# Mutants of a minibinder against an (S)-ureidoglycine aminohydrolase cupin domain-containing protein

The target was an (S)-ureidoglycine aminohydrolase cupin domain-containing protein from Micrococcaceae.

Target sequence: MNTSTAPDPAPVRHRQRRTINTARIVLEHDPVPPGHVPGEPSSAAKRLGEIFGVEIGLWEMSQGAMSDVEAEELFVVLSGSATVQVHATNGFEAAELRLMPGTVCHLSEGMHTTWTLHEPLRKMYLVSAD

Starting binder sequence: EETEEERRARERRRLKRNLRKLRSYLEFLRQRPAVPGVIYRQRYRQGGKLEQIIAGNLAEHMRLVEEAIEEVKALLRQ

A model of the two together, with the target as the first chain:
Amino acid sequence: MNTSTAPDPAPVRHRQRRTINTARIVLEHDPVPPGHVPGEPSSAAKRLGEIFGVEIGLWEMSQGAMSDVEAEELFVVLSGSATVQVHATNGFEAAELRLMPGTVCHLSEGMHTTWTLHEPLRKMYLVSAD
Amino acid sequence: EETEEERRARERRRLKRNLRKLRSYLEFLRQRPAVPGVIYRQRYRQGGKLEQIIAGNLAEHMRLVEEAIEEVKALLRQ
């Protein structure tokens, strides 16, 4: 009972987490950019940390499709499934990539891709922090 | 150690490269059919930061890419 509402703190801001259970993280999807209509897919991301100049985080998207120009990225699929069509442009050969839980994938900067999510998909991404 | 003059020259080269990429992407988008329910995203690095252009439909995405093209052109005129 007697914890006063201290206006301040000698700050006890020592919450250093050594573990993160990504399966328990709920992501709030971002408001859609101008032009989005109800029923279209949405996405969310959350930065989890950084080591060796590499940012790691979570990204997820609801069922639907995305046309993308990729950055250099490595990721592992945690849940969901998708097909990624790599288009033959910018010196890349066309390819079709099937994503399912456990898939590790490397996408190169400048690839033009079309993602078709067969169900909501979540991945853990690794990108250059700088 | 890179001088200020060298840094400016490097940034101008990156701006020119980004302009070429944006124009190429716009041309690619013009060849694609509009598909309902598609999110459009382009990511690229500028000044060491990962930037993005994102929209919920093709027409809006093309408009944003055109705006980015004009912005880069303006920066190159400075």
């Amino acid at each position: 009972m007697n914890t006063s509402t201290a206006p301040d703190p000698a700050p006890v801001r020592h919450r250093q987490r050594r573990t993160i259970n990504t399966a328990r993280i709920v992501l709030e999807h971002d408001p859609v950019p101008p032009g989005h209509v109800p029923g279209e897919p949405s996405s969310a991301a959350k930065r989890l940390g950084e080591i060796f100049g590499v940012e790691i985080g979570l990204w997820e998207m609801s069922q639907g499709a995305m046309s993308d120009v990729e950055a250099e990225e490595l990721f592992v699929v945690l849940s969901g499934s998708a097909t990624v069509q790599v288009h033959a442009t910018n010196g890349f050969e066309a390819a079709e990539l099937r994503l399912m839980p456990g898939t590790v994938c490397h996408l190169s900067e400048g690839m033009h891709t079309t993602w078709t999510l067969h169900e909501p998909l979540r991945k853990m991404y690794l990108v250059s922090a700088d | 150690e890179e001088t200020e003059e060298e840094r400016r020259a490097r940034e101008r080269r990156r701006l020119k490269r980004n302009l070429r990429k944006l124009r190429s992407y716009l041309e690619f988008l013009r060849q694609r059919p509009a598909v309902p329910g598609v999110i459009y995203r382009q990511r690229y690095r500028q000044g060491g930061k990962l930037e993005q252009i994102i929209a919920g439909n093709l027409a809006e995405h093309m408009r944003l890419v055109e705006e980015a093209i004009e912005e880069v052109k303006a920066l190159l005129r400075q």

All structures and effects on binding described here were predicted by computation, and none was measured.

1. The mutation E60->D, in helix 2 of the binder, was predicted to be tolerated, with little change in affinity. The shorter acid still lay against target P34. Elsewhere, binder G37 and N57 lost hydrogen bonds to target E40 and G35, while binder K21 and I39 gained packing against target E109 and V32, possibly in compensation. The starting design remained the parent sequence.

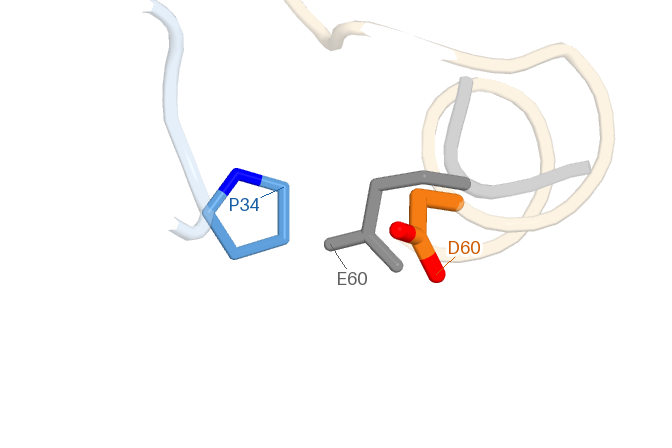
E60->D beside target P34, with the old side chain in gray, the new one in orange and target residues in blue. In every panel, a dashed line is a polar contact in that particular model; the description keeps to bonds found in a majority of the models.

2. The combination Y25->H, R41->I, R43->D and N57->M was expected to reduce affinity greatly and was not kept. The mutant could not be placed reliably on the target. In the parent sequence, the strand 1 arginines formed salt bridges, R41 with target D68 and R43 with target D68, E70 and E73. Removing both positive charges and adding an acid probably disfavored this acidic patch, although no mutation was isolated here.

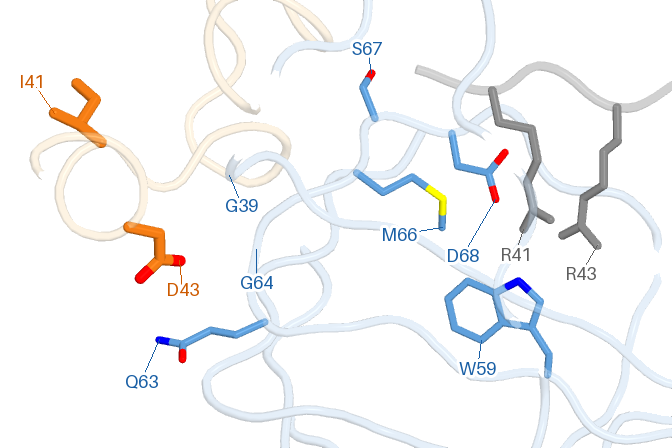
R41->I and R43->D, laid onto the parent pose, near target W59, M66, S67 and D68.

3. V38->M, in the loop before strand 1, was expected to enhance affinity and was carried forward. Methionine contacted the same target residues as valine: A65, M66 and S67. Its longer, more flexible side chain may have fitted that surface more closely, but no new partner accounted for the gain.

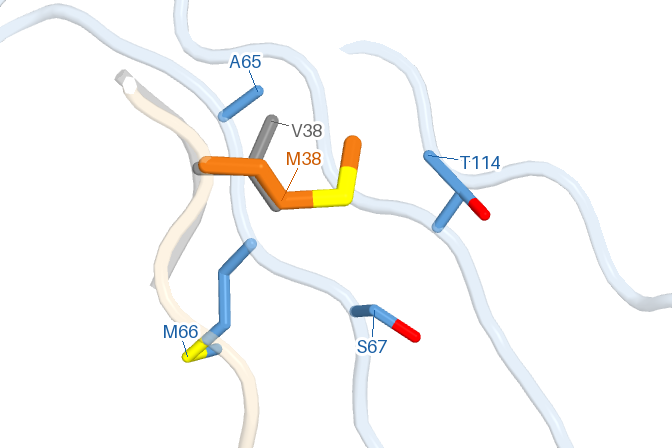
V38->M with target A65, M66, S67 and T114.

4. With R41->D in strand 1, predicted affinity was much lower, and the parent sequence was retained. Binder R41 had rested against target M66, formed a salt bridge with target D68 and shared backbone hydrogen bonds with target S67 and V69. No dependable complex emerged for the mutant. Although target K123 was nearby, repulsion from target D68 and lost packing plausibly outweighed any attraction to the lysine.

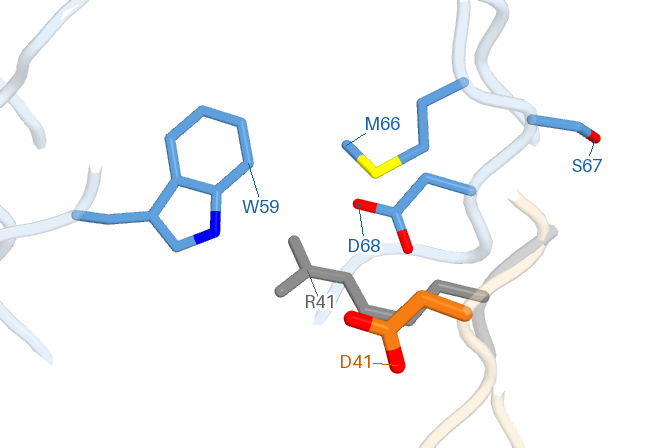
R41->D, superimposed on the parent pose, with target W59, M66, S67 and D68.

5. The mutant carrying S24->D, R32->F, I39->K and R41->K was expected to be a much weaker binder and was set aside. Its binding mode was uncertain. Binder S24 and R32 had been peripheral, whereas I39 in strand 1 had nestled against target H36, P41 and M66. Lysine there may have put a charge in a largely nonpolar site, and lysine at 41 may not have reproduced arginine's geometry. These effects could not be separated.

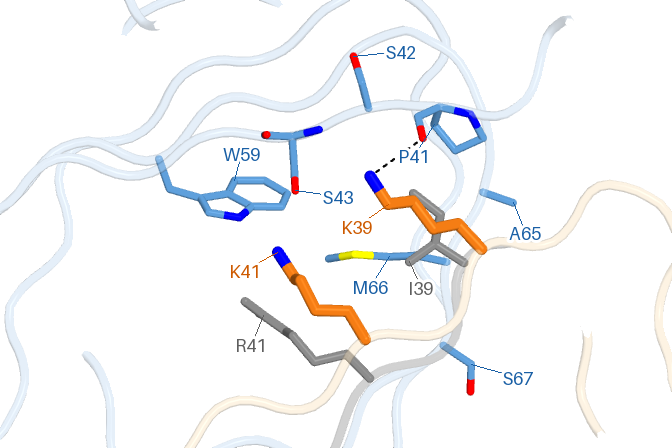
I39->K and R41->K near target P41, W59, A65, M66 and S67.

6. Together, M38->V, G48->L, N57->S and E60->K were predicted to be severely damaging and were not adopted. The set reversed the earlier gain at 38 and altered the residues meeting target G35 (binder N57) and P34 (binder E60). Replacing G48 could also have strained its loop, since glycine permits unusual backbone angles. Without a reliable model of the complex, the cause remained open.

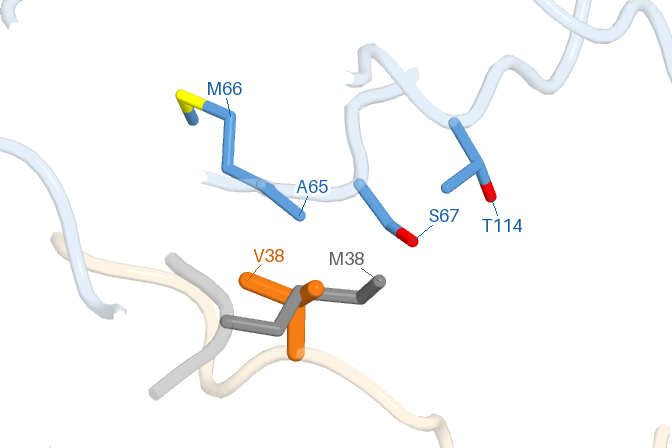
M38->V with target A65, M66, S67 and T114.

7. The modelled interface improved with F28->Y in helix 1, and this mutant became the parent sequence. The ring stayed against target H112 but no longer engaged target H87. Binder R45 gained packing against target D130, while binder R43 lost its salt bridge to target D68. A hydroxyl might suit the polar surroundings, but these mixed changes did not clearly explain the benefit.

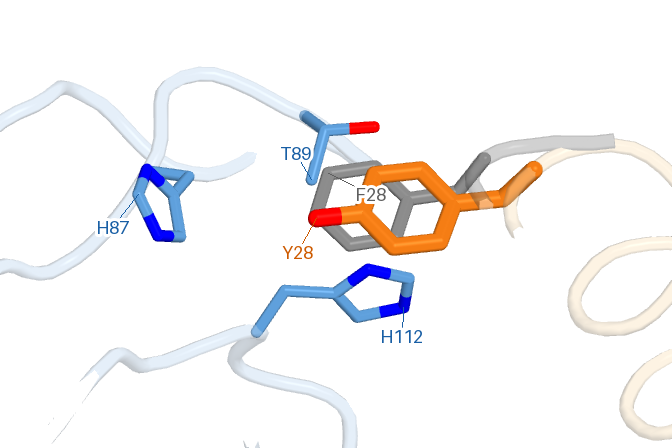
F28->Y beside target H87, T89 and H112.

8. R43->E in strand 1 was expected to reduce affinity sharply, so arginine was kept. It had formed salt bridges with target E70 and E73 and lain against target A71. The mutant had no well-defined placement, probably because glutamate turned attraction to these acids into repulsion.

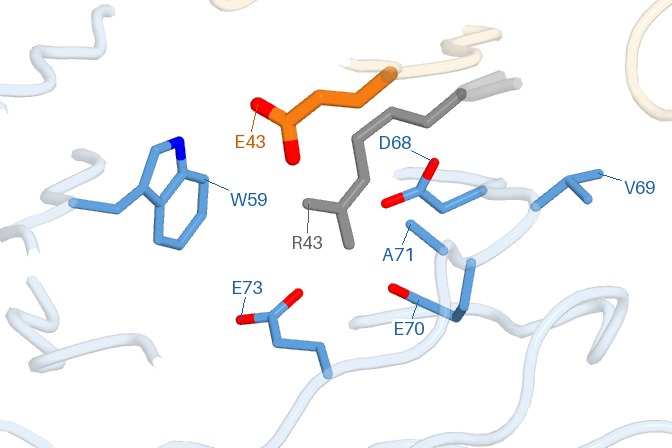
R43->E with target D68, V69, E70, A71 and E73.

9. A55->E in strand 2 was predicted to be highly damaging and was dropped. Alanine had only grazed target V32 and P33, yet the mutant yielded no trustworthy complex. A larger, charged side chain may have been hard to accommodate beside these nonpolar residues, suggesting that even a marginal contact can restrict substitution.

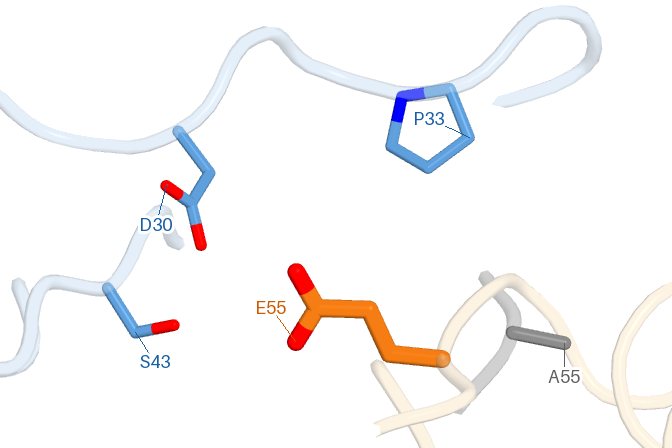
A55->E near target D30, P33 and S43.

10. The modelled interface deteriorated markedly with Y25->F in helix 1, and the parent sequence stood. Phenylalanine preserved tyrosine's contacts with target V69 and H112, although binder R45 and N57 lost packing against target D130 and G35. The missing hydroxyl appeared to matter, but the local contacts did not reveal why.

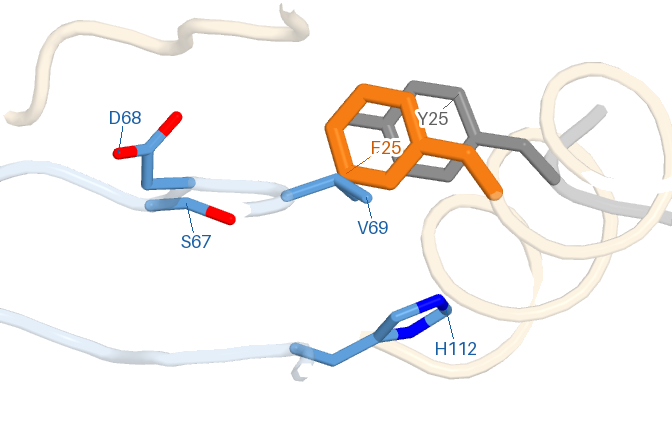
Y25->F with target S67, D68, V69 and H112.

11. Predicted affinity was far lower for N57->V, in the loop before helix 2, and the mutation was not retained. Asparagine had touched target G35 and hydrogen bonded to its backbone, whereas the mutant could not be positioned with confidence. Valine's side chain cannot form that bond, but mutant 1 had lost it without penalty. A poor fit of the branched residue to the loop was therefore another possible cause.

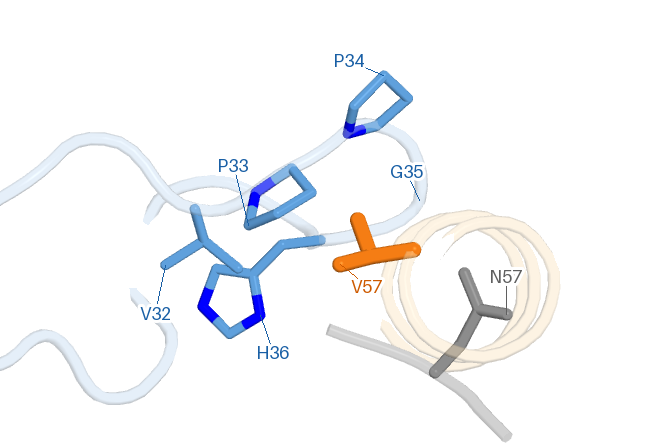
N57->V, laid onto the parent pose, along target V32 to H36.

12. The R41->I mutant was expected to be a far weaker binder and was discarded. No reliable bound arrangement was found. Isoleucine suits strands and could in principle pack against target M66, but it cannot replace the salt bridge to target D68. Taken with mutant 4, this suggested a need for a long, positively charged side chain.

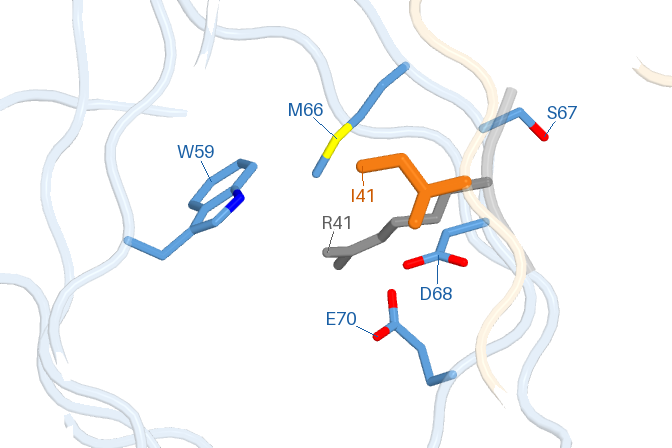
R41->I with target W59, M66, D68 and E70.

13. Y28->E in helix 1 was expected to reduce affinity, and tyrosine stayed. Glutamate still met target H112, but offered no aromatic face to it. Binder R43 lost its backbone hydrogen bond to target V69 and salt bridge to target E73, and binder R45 lost packing against target S128. New contacts from binder R32, M38 and I39 to target S67, T114 and V32, respectively, apparently did not compensate.

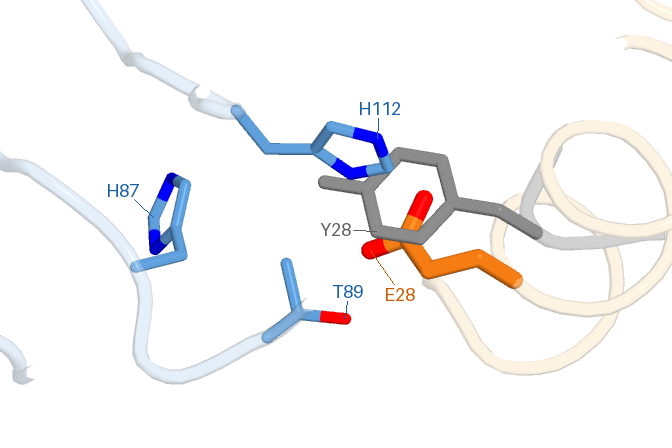
Y28->E beside target H87, T89 and H112.

14. The set M38->H, I39->F, R45->K and N57->D was predicted to be strongly damaging and was not carried forward. The mutant's position on the target was unresolved. Binder M38 and I39 had covered the surface around target M66, where two rigid rings may have fitted poorly. Hydrogen bonds from binder R45 and N57 to the target backbone at S128 and G35 were also at stake, so no single mutation could be blamed.

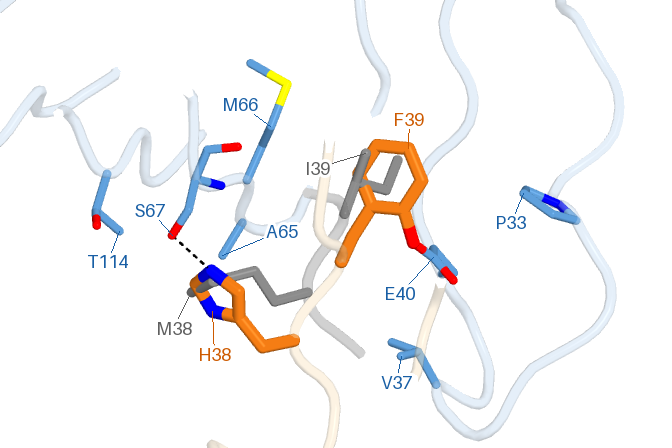
I39->F and M38->H near target P33, A65, M66, S67 and T114.

15. The mutant combining K21->L, Y25->S, Y28->F and E60->D was expected to be a much stronger binder and became the parent sequence. In helix 1, L21 packed against target E109 in place of lysine's salt bridge, and binder R14 now paired with that acid. Binder S25 only brushed target V69 and H112, binder F28 lay against target H87 and H112, and binder S24 gained hydrogen bonds to target N90 and H112. Binder D60 remained peripheral, and binder N57 lost its contacts with target G35. A smaller residue at 25 may have let the helix settle differently, but the gain could be assigned only to the whole set.

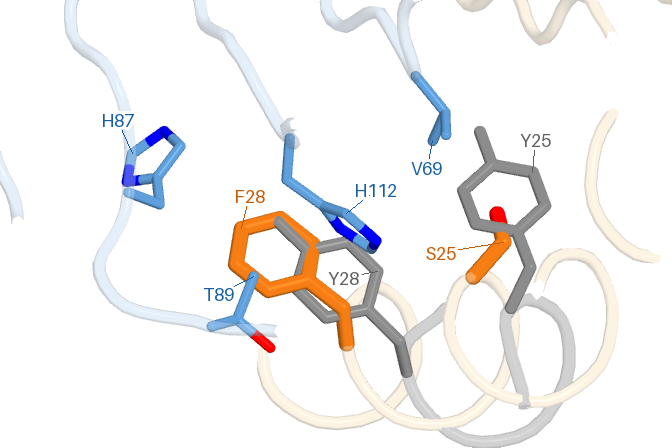
Y28->F and Y25->S with target V69, H87, T89 and H112.

16. With S25->A, L29->E, R45->T and L50->F, predicted affinity was lower, and the parent sequence was unchanged. Binder E29 gained a hydrogen bond to target S67, binder F50 packed against target A71 and V127, and position 25 stayed in light contact. However, T45 in strand 1 lacked arginine's packing and hydrogen bond to target S128. That loss may have outweighed the gains, although its contribution was not isolated.

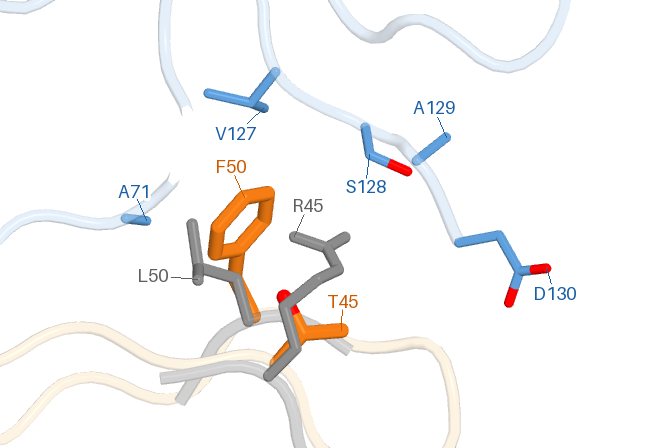
R45->T and L50->F near target A71, V127, S128 and D130.

17. F28->Y, made in the new background, was predicted to be tolerated without benefit and was not adopted. Both rings contacted target H87 and H112. Binder S24 lost its hydrogen bond to target H112, and binder R43 approached the like charge of target K123. The contrast with mutant 7 suggested that the hydroxyl's value depended on the surrounding sequence.

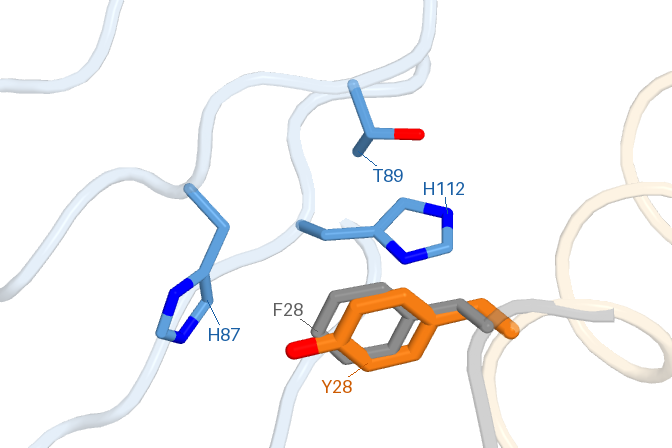
F28->Y with target H87, T89 and H112.

18. I54->L in strand 2 was expected to leave affinity about the same, and isoleucine was retained. Both isomers only skimmed target P33 and S43, with leucine also just reaching target V32. Such light contact probably made little distinction between two nonpolar side chains of equal size.

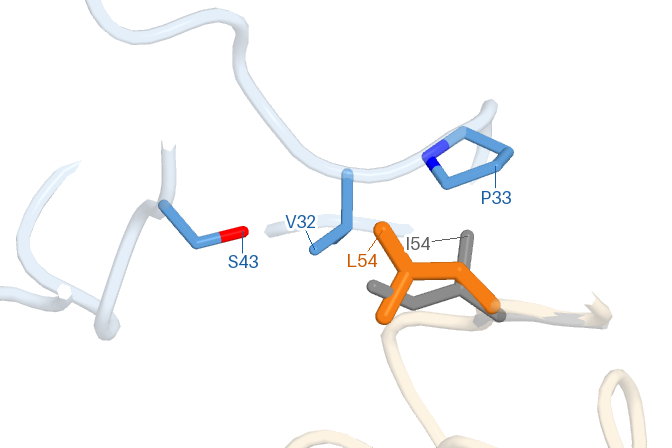
I54->L beside target V32, P33 and S43.

19. The modelled interface deteriorated with R14->K, L21->M, F28->A and L29->E, all in helix 1, and the set was not kept. Binder M21 maintained packing against target E109, but K14 lost the salt bridge to it, and binder E29 found no stable partner. Binder A28 gave up most of the ring's contact with target H87 and H112, and binder S24 lost its bond to the latter. These losses plausibly outweighed new packing of binder R32 against target H87.

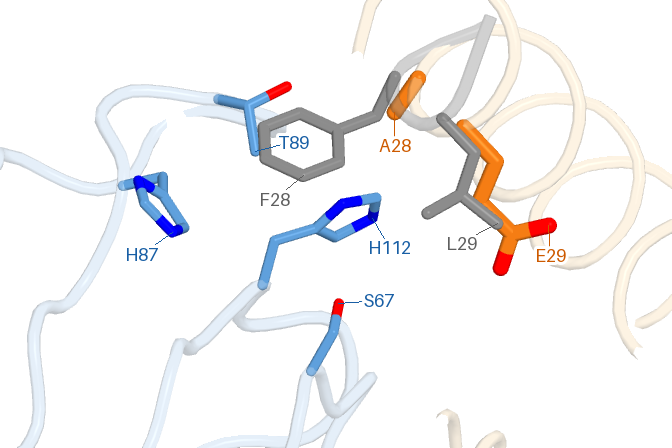
F28->A and L29->E near target S67, H87, T89 and H112.

The best design overall was mutant 15, which differed from the start by K21->L, Y25->S, V38->M and E60->D. Its interface was modelled with confidence, and its predicted affinity was far higher than that of the starting design.

Final binder sequence: EETEEERRARERRRLKRNLRLLRSSLEFLRQRPAVPGMIYRQRYRQGGKLEQIIAGNLADHMRLVEEAIEEVKALLRQ

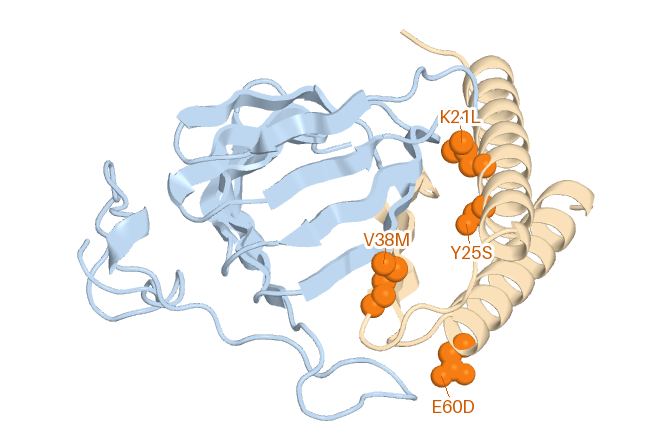
The final complex, with the target in pale blue, the binder in pale orange and side chains that differ from the start as orange spheres.

The predictions favored a binder whose strand 1 paired, through the backbone of positions 39, 41 and 43, with target A65, S67 and V69. Arginines at 41 and 43 complemented target D68, E70 and E73, while binder R45 reached the backbone of target S128. Nonpolar side chains suited the surface around target M66, with methionine preferred to valine at binder position 38. Binder I39 and R45 were replaced only in combinations, so their requirements were less certain.

On helix 1, the predictions favored an aromatic residue at 28 against target H112. In the best combination, binder S24 hydrogen bonded to target N90 and H112, serine occupied position 25, and binder R14, R17 and L21 gathered around target E109. Conservative changes at binder positions 54 and 60 were predicted to be tolerated. The models argued against acids at 28, 41, 43 or 55, isoleucine at 41, valine at 57, and phenylalanine in place of tyrosine at 25.